Biochemist: The target is chloroplastic translation initiation factor IF-1: MKKQNLIDMEGTVTESLPNATFRACLDNGCQVLTHISGRMRRSYIRILPGDRVRVELSPYDLTKGRIIYRLRSRHTNNSQ

The starting nanobody is: EVQLVESGGGLVQTGGSLRLSCTASGSISSFGIMGWYRQVPGTQYELVAGIFSDGVTFYEDSVKGRFTISRDNAKNTLYLQMNSLKPEDTGMYYCAGVLIGAIVQSWGQGTQVTVSS

Modelled complex:
């Protein structure tokens, strides 16, 4: 079975949702429902509305994705 | 709902070319992301190529260099130019896209591409 290529795009988190999920607005204006990557969860990275993030989009549903990096936070107390 | 309609599929010999077209019922410029998927018989769907609203493109490795995705806002059409076709490119090809602000991905009905040896 052939592995699907993933698509990355930058966006801004607009809303925190239950169970470590977040709504983000991608730079092209599309809304996506995201969850944080396992790596970010293990690193205790907090995601807040206003944060800039890199999102891997699902090849099956381009409205769904996974946050893989926090690029810039609104809050200065955050570490990468 | 936004409708996407594919055309341009057909039967072609190995090494040949086809151009697929996808026309939207609304303005194609309102899509933040558009792409082409295919389902080769006996396999799962795979994303073949995509294009963001800013023009950045992406391709599945097996088609890179042979396929070109493009769009023409004046004709309200997304294209997939398929060159150097191989039998493994055989499958049903679907146009898909996400309108800016939308929460679901729209799909077309598909167009069959068959590449003979």
């Amino acid at each position: 079975m052939k592995k699907q290529n993933l698509i990355d795009m930058e966006g801004t988190v607009t809303e925190s949702l239950p169970n470590a999920t977040f709504r983000a607005c991608l730079d092209n204006g599309c809304q996506v429902l995201t969850h944080i990557s396992g790596r970010m969860r293990r690193s205790y990275i907090r995601i807040l509305p206003g944060d800039r993030v890199r999102v891997e989009l699902s090849p099956y549903d381009l409205t769904k994705g996974r946050i893989i990096y926090r690029l810039r936070s609104r809050h200065t107390n955050n570490s990468q | 709902e936004v409708q996407l309609v594919e055309s341009g599929g057909g039967l072609v010999q190995t090494g040949g070319s086809l151009r697929l077209s996808c026309t939207a019922s609304g303005s194609i410029s309102s899509f933040g992301i558009m792409g082409w998927y295919r389902q080769v018989p006996g396999t799962q769907y795979e994303l073949v190529a995509g294009i963001f609203s800013d023009g950045v493109t992406f391709y599945e490795d097996s088609v890179k260099g042979r396929f070109t995705i493009s769009r023409d806002n004046a004709k309200n059409t997304l294209y997939l130019q398929m060159n150097s076709l191989k039998p493994e490119d055989t499958g049903m090809y679907y146009c898909a896209g996400v309108l800016i602000g939308a929460i679901v991905q729209s799909w077309g009905q598909g167009t069959q591409v068959t590449v003979s040896s």

Structural biologist: None of these binders has been made or assayed, so the structures and effects on binding are all predictions.

Biochemist: Numbering each chain sequentially, what does F to L at position 58 of the binder, in CDR2, do?

Structural biologist: Predicted affinity is lower. F58 rests against the target's I7, while the leucine candidate has no reliable binding pose. Leucine is also hydrophobic, so a broad aromatic face may be what suits this spot. The starting design remains our baseline.

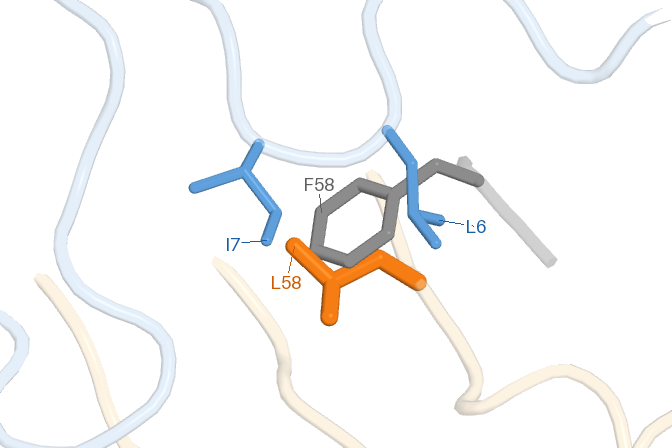
The binder's F58L change beside target L6 and I7, with the old side chain gray, the new one orange and target residues blue. The close-ups each come from a single predicted structure, whose polar contacts are dashed; a bond that most other predictions lack is treated as absent in the text.

Biochemist: What about I to E at position 33 in CDR1, with I to Q at position 103 in CDR3?

Structural biologist: The modelled interaction gets much weaker. I33 packs against target L62, whereas I103 only grazes target T63, and the candidate cannot be placed with confidence. A charge beside a hydrophobic patch is plausibly costly, but the two changes aren't separated here.

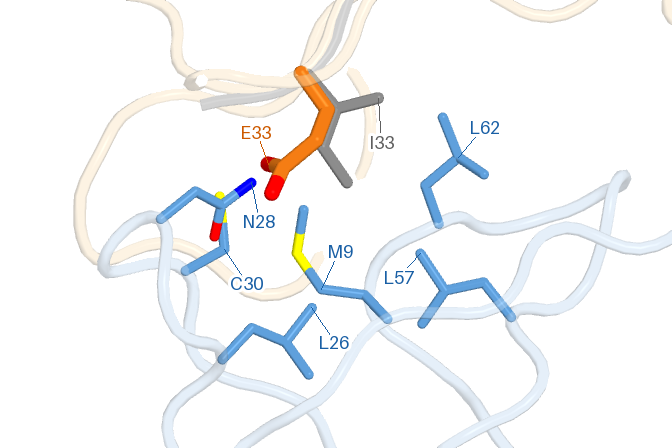
I33E overlaid on the earlier pose, near target residues including C30, L57 and L62.

Biochemist: And Y to G at position 59, in CDR2?

Structural biologist: Predicted affinity is higher, and this becomes the baseline. Y59 hydrogen-bonds to target N5 through its backbone, which needs no aromatic ring. G59 makes only marginal contact with N5 in this model, so the contacts don't explain the gain.

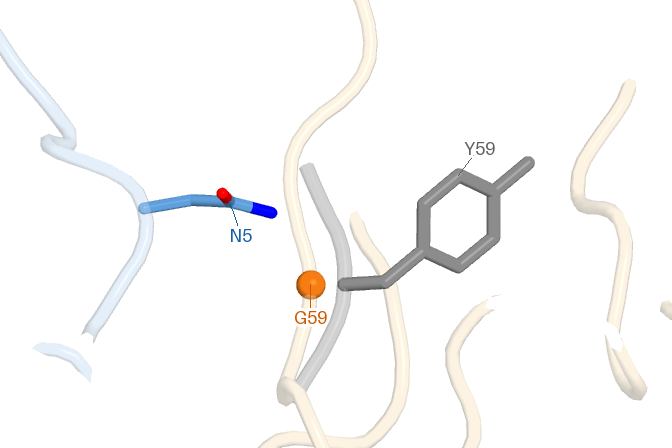
Y59G beside target N5, with the old binder overlaid on the new pose.

Biochemist: How does I to L at position 33 fare?

Structural biologist: It makes the modelled interaction far weaker, so I33 stays. In the current baseline, I33 sits against target C30; with leucine, the pose is uncertain. The two side chains share size and hydrophobicity but branch differently, which suggests that shape matters here.

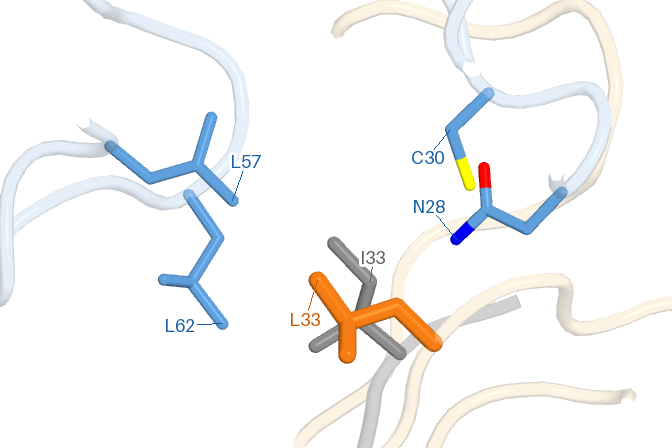
I33L among target N28, C30, L57 and L62.

Biochemist: What happens with A to S at position 102, in CDR3?

Structural biologist: Predicted affinity is essentially unchanged, and the baseline keeps alanine. Either residue only brushes target Q31, so the added hydroxyl probably has little to engage. Packing between binder Q44 and target Y60 disappears without an evident cost.

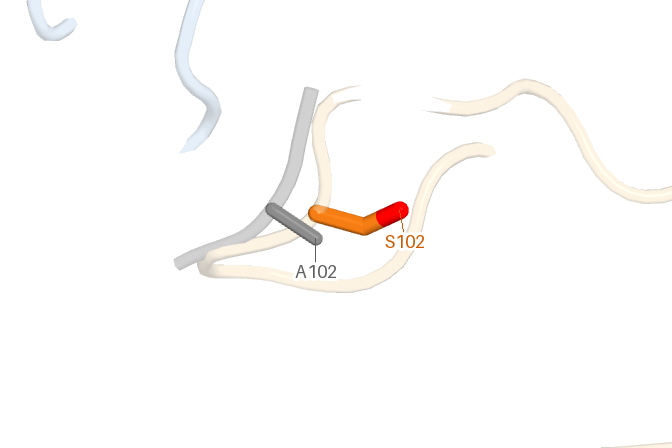
A102S, with no target residue close enough to be drawn.

Biochemist: And V to G at position 98, also in CDR3?

Structural biologist: Predicted affinity is much lower. V98 nestles against target C30, L62 and T63, and the glycine candidate has no dependable pose. Removing the side chain probably leaves a gap in that packing and may loosen the backbone too. Valine stays.

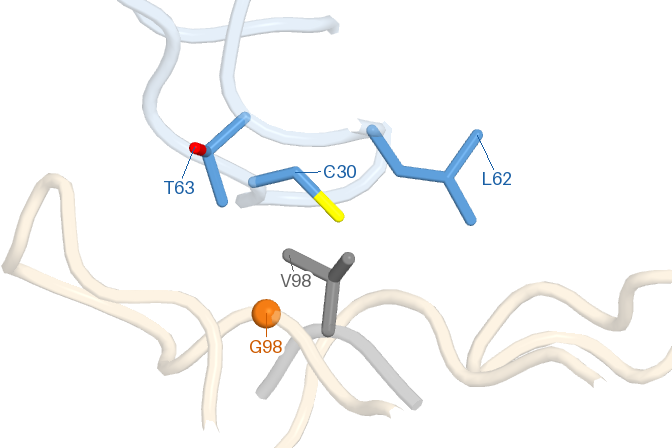
V98G facing target C30, L62 and T63.

Biochemist: Back at the binder's CDR2, what about F to D at position 58?

Structural biologist: The modelled interaction becomes much weaker, and the change is dropped. The ring that covers target I7 is gone, and no trustworthy pose emerges. Aspartate is short, charged and costly to strip of water, so it is probably a poor partner for isoleucine.

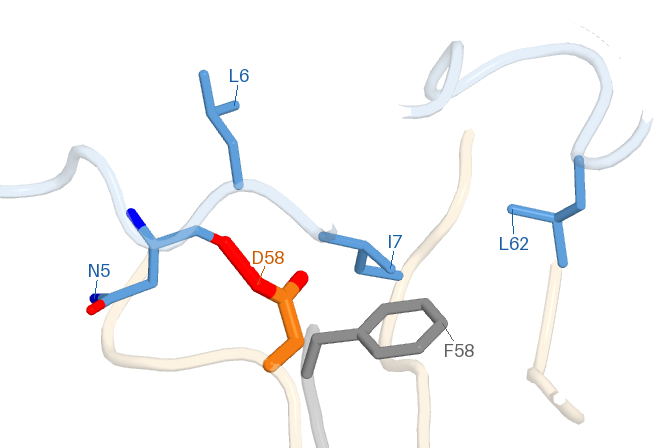
F58D near target N5, L6, I7 and L62.

Biochemist: What does G to D at position 32, in CDR1, give?

Structural biologist: A far lower predicted affinity, so glycine remains. The backbone of G32 hydrogen-bonds to target N28, but the candidate's placement is unresolved. The site may lack room for a side chain, or need a backbone conformation that glycine adopts most easily.

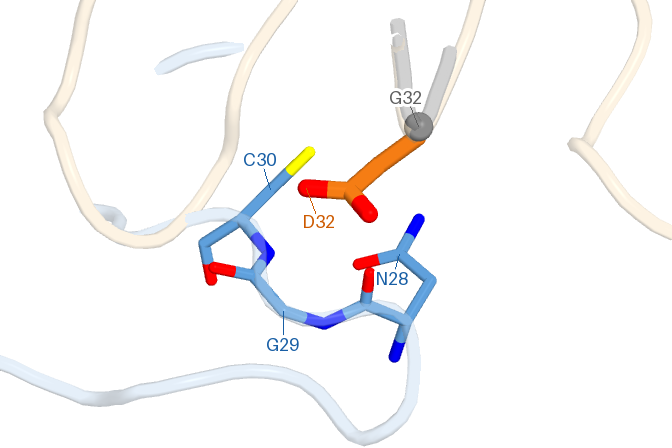
G32D overlaid on the earlier pose, beside target N28, G29 and C30.

Biochemist: How about V to T at position 98?

Structural biologist: The modelled interaction gets weaker, and valine is retained. Threonine keeps the contact with target T63 but loses C30 and L62. Binder Q105 also stops packing against L62, although binder D61 picks up target K3. Threonine resembles valine with a hydroxyl replacing a methyl, so this patch seems to prefer a nonpolar surface.

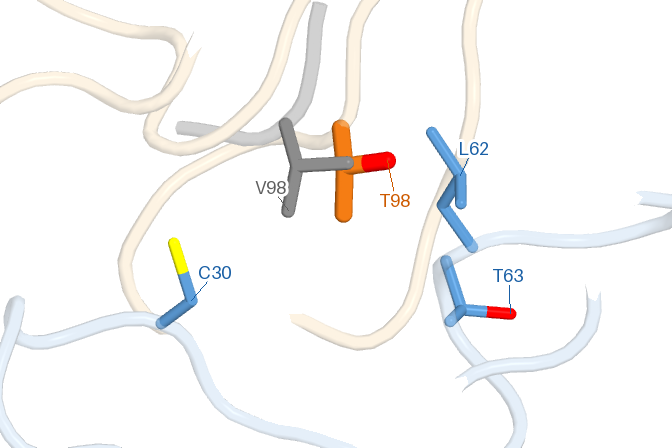
V98T beside target C30, L62 and T63.

Biochemist: And S to Y at position 53, in CDR2?

Structural biologist: Predicted affinity is lower, so serine stays. Both residues merely skim target N28, and the candidate loses the packing between binder I33 and target C30. The bulky ring may disturb the neighboring loop while adding no useful contact of its own.

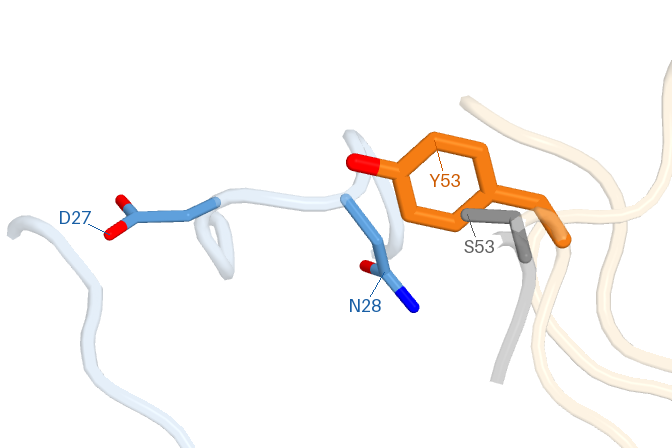
S53Y near target D27 and N28.

Biochemist: What follows from I to G at position 100, in CDR3?

Structural biologist: A much weaker modelled interaction, leaving the baseline as it is. I100 lies against target G29, and without its side chain the binder can't be placed reliably. A target glycine leaves the backbone exposed, and isoleucine probably supplies the bulk to cover it.

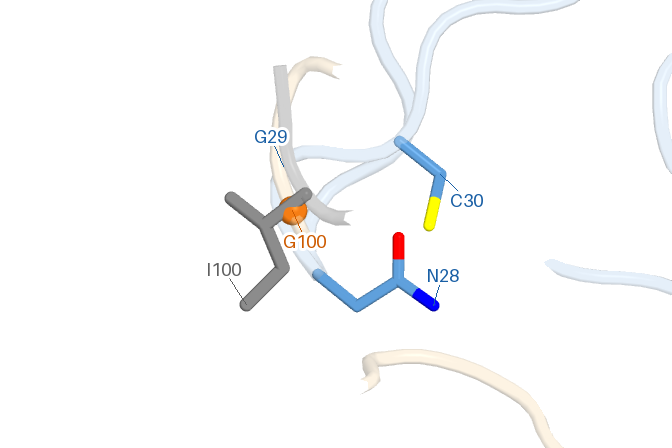
I100G overlaid on the earlier pose, next to target N28, G29 and C30.

Biochemist: What about G to M at position 32?

Structural biologist: Predicted affinity is far lower, and G32 stays. There is no credible pose in which to check its backbone hydrogen bond to target N28. Since both neutral methionine and charged aspartate fare badly, space or backbone geometry is a likelier explanation than charge alone.

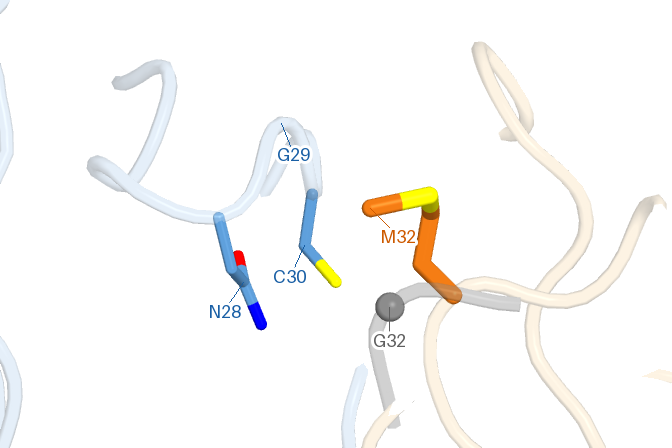
G32M beside target N28, G29 and C30.

Biochemist: And V to Q at position 104, in CDR3?

Structural biologist: The modelled interaction gets stronger, so Q104 joins G59 in the baseline. Old and new residues both hardly reach target T63, and the differences lie elsewhere. Binder E60 now packs against target K2, and binder D61 forms a backbone-to-backbone hydrogen bond with target K3. Meanwhile, binder G101 loses its backbone bond to target G29, and binder I103 its packing against target Q31. The binder may be settling differently, but no direct glutamine contact explains the gain.

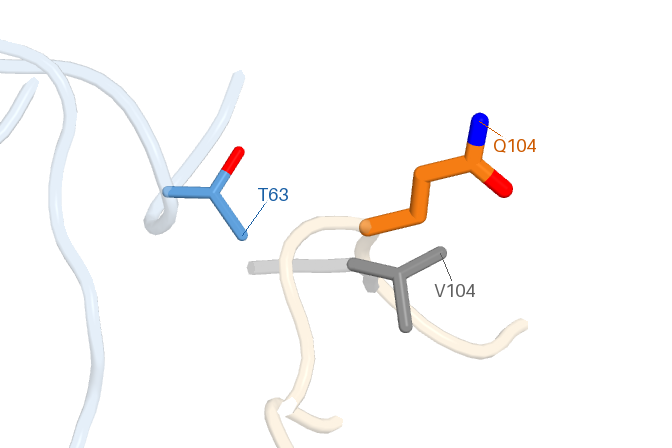
V104Q near target T63.

Biochemist: What happens with F to V at position 52 and F to W at position 58, together in CDR2?

Structural biologist: Predicted affinity is higher, and both enter the baseline. F52 contacts target M9 and L57, while V52 keeps only M9. W58 preserves the packing against target I7 and extends to N5. Binder Y37 also gains packing against target Y60, though the recently acquired contacts with target K2 and K3 go. A benefit from the larger ring would fit the leucine and aspartate results at 58, but neither change can be credited alone.

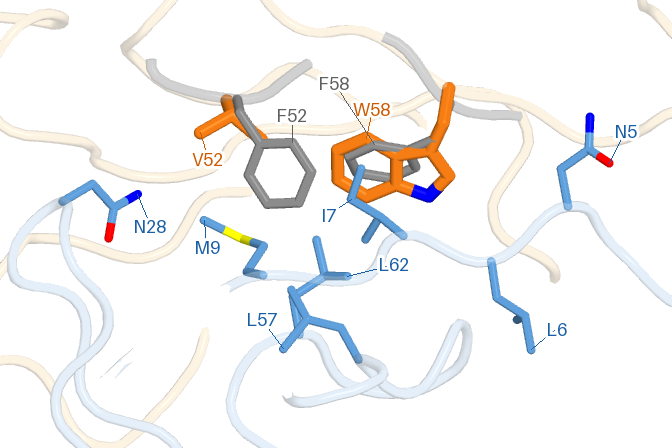
F52V and F58W with target residues including N5, I7, M9 and L57.

Biochemist: How about I to K at position 103 with Q to N at position 105, both in CDR3?

Structural biologist: Together they weaken the modelled interaction, and neither is kept. I103 only brushes target R23 and T63, whereas K103 presses against R23, bringing positive charges together. Q105 packs against target L62 and hydrogen-bonds to its backbone; the shorter N105 bonds to target D61 instead. Binder Y37 loses its hydrogen bond to the backbone of target P59, although binder G101 regains its bond to target G29. Repulsion, lost contacts or both could be responsible.

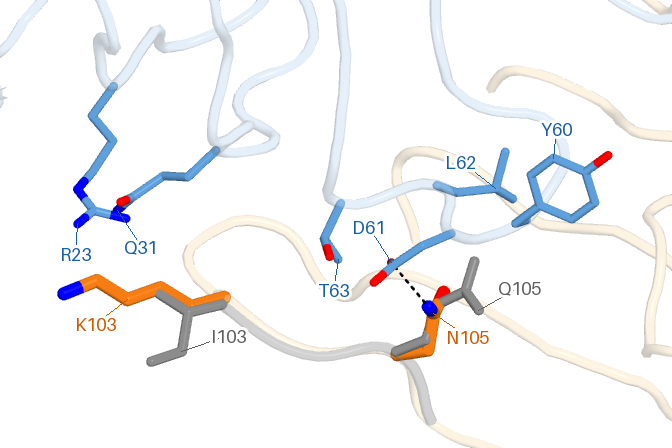
I103K and Q105N with target residues including R23, D61, L62 and T63.

Biochemist: And V to L at position 98?

Structural biologist: Predicted affinity is lower, so the baseline holds. Leucine retains target C30 and T63 but loses L62. In the binder's framework, Y37 gives up its hydrogen bond to target P59, while L47 gains a backbone bond to that proline. Taken with glycine and threonine, this suggests that the site needs valine's compact shape as well as its hydrophobicity.

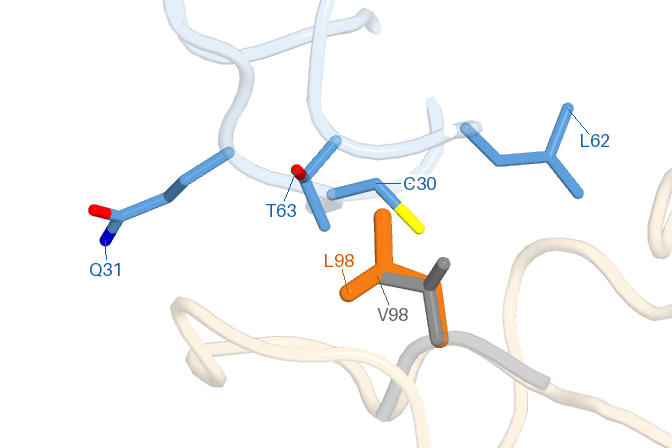
V98L among target C30, Q31, L62 and T63.

Biochemist: What about I to F at position 33 with Q to G at position 105?

Structural biologist: The modelled interaction is far weaker, and both changes are discarded. In the baseline, I33 meets target C30 and Q105 holds target L62; the candidate has no convincing pose. Phenylalanine may crowd its site, and glycine removes a hydrogen-bonding side chain, but their separate costs are unknown.

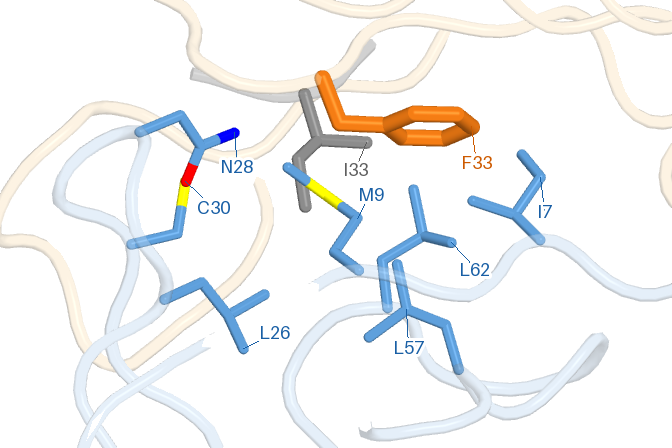
I33F surrounded by target residues including M9, C30, L57 and L62.

Biochemist: Which design comes out best overall?

Structural biologist: The one carrying F to V at position 52, F to W at position 58, Y to G at position 59 and V to Q at position 104. Its predicted affinity is much higher than the starting design's, and its interface is modelled with confidence.

Its sequence is: EVQLVESGGGLVQTGGSLRLSCTASGSISSFGIMGWYRQVPGTQYELVAGIVSDGVTWGEDSVKGRFTISRDNAKNTLYLQMNSLKPEDTGMYYCAGVLIGAIQQSWGQGTQVTVSS

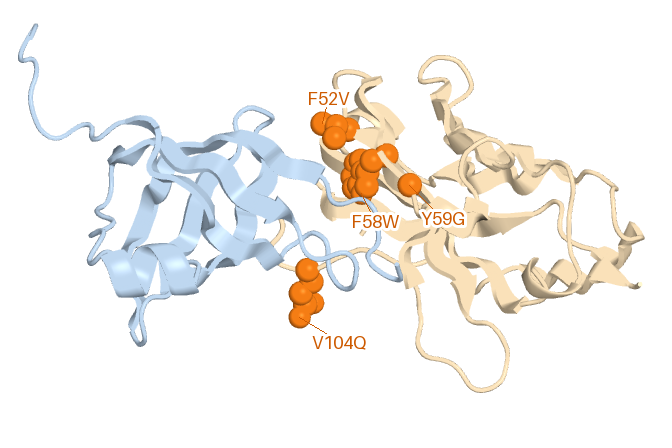
The final complex, with the target pale blue, the binder pale orange and side chains that differ from the start as orange spheres.

Biochemist: So what does this target want from a binder?

Structural biologist: The predictions favor closely fitted, branched hydrophobic side chains: binder I33 against target C30, V98 against target C30, L62 and T63, and I100 over target G29. They also favor a large aromatic residue at binder position 58, where tryptophan covers target N5 and I7, accompanied by V52 against target M9.

Around that packing, the best model has hydrogen bonds from the G32 backbone to target N28, from Q105 to the backbone of target L62, and from binder D61 and the G59 backbone to target N5. Binder framework residues Y37, Q44 and L47 engage the target's P59 and Y60, though no candidate varies them. Glycine at 59 and glutamine at 104 are favored for reasons the contacts leave unclear.

The predictions argue against adding a side chain at binder position 32, reshaping 33 or 98 even conservatively, putting a bulky ring at 53, shrinking 58 or making it acidic, and stripping the side chain from 100. More tentatively, because the evidence comes from paired changes, they discourage shortening Q105 or placing a positive charge beside target R23.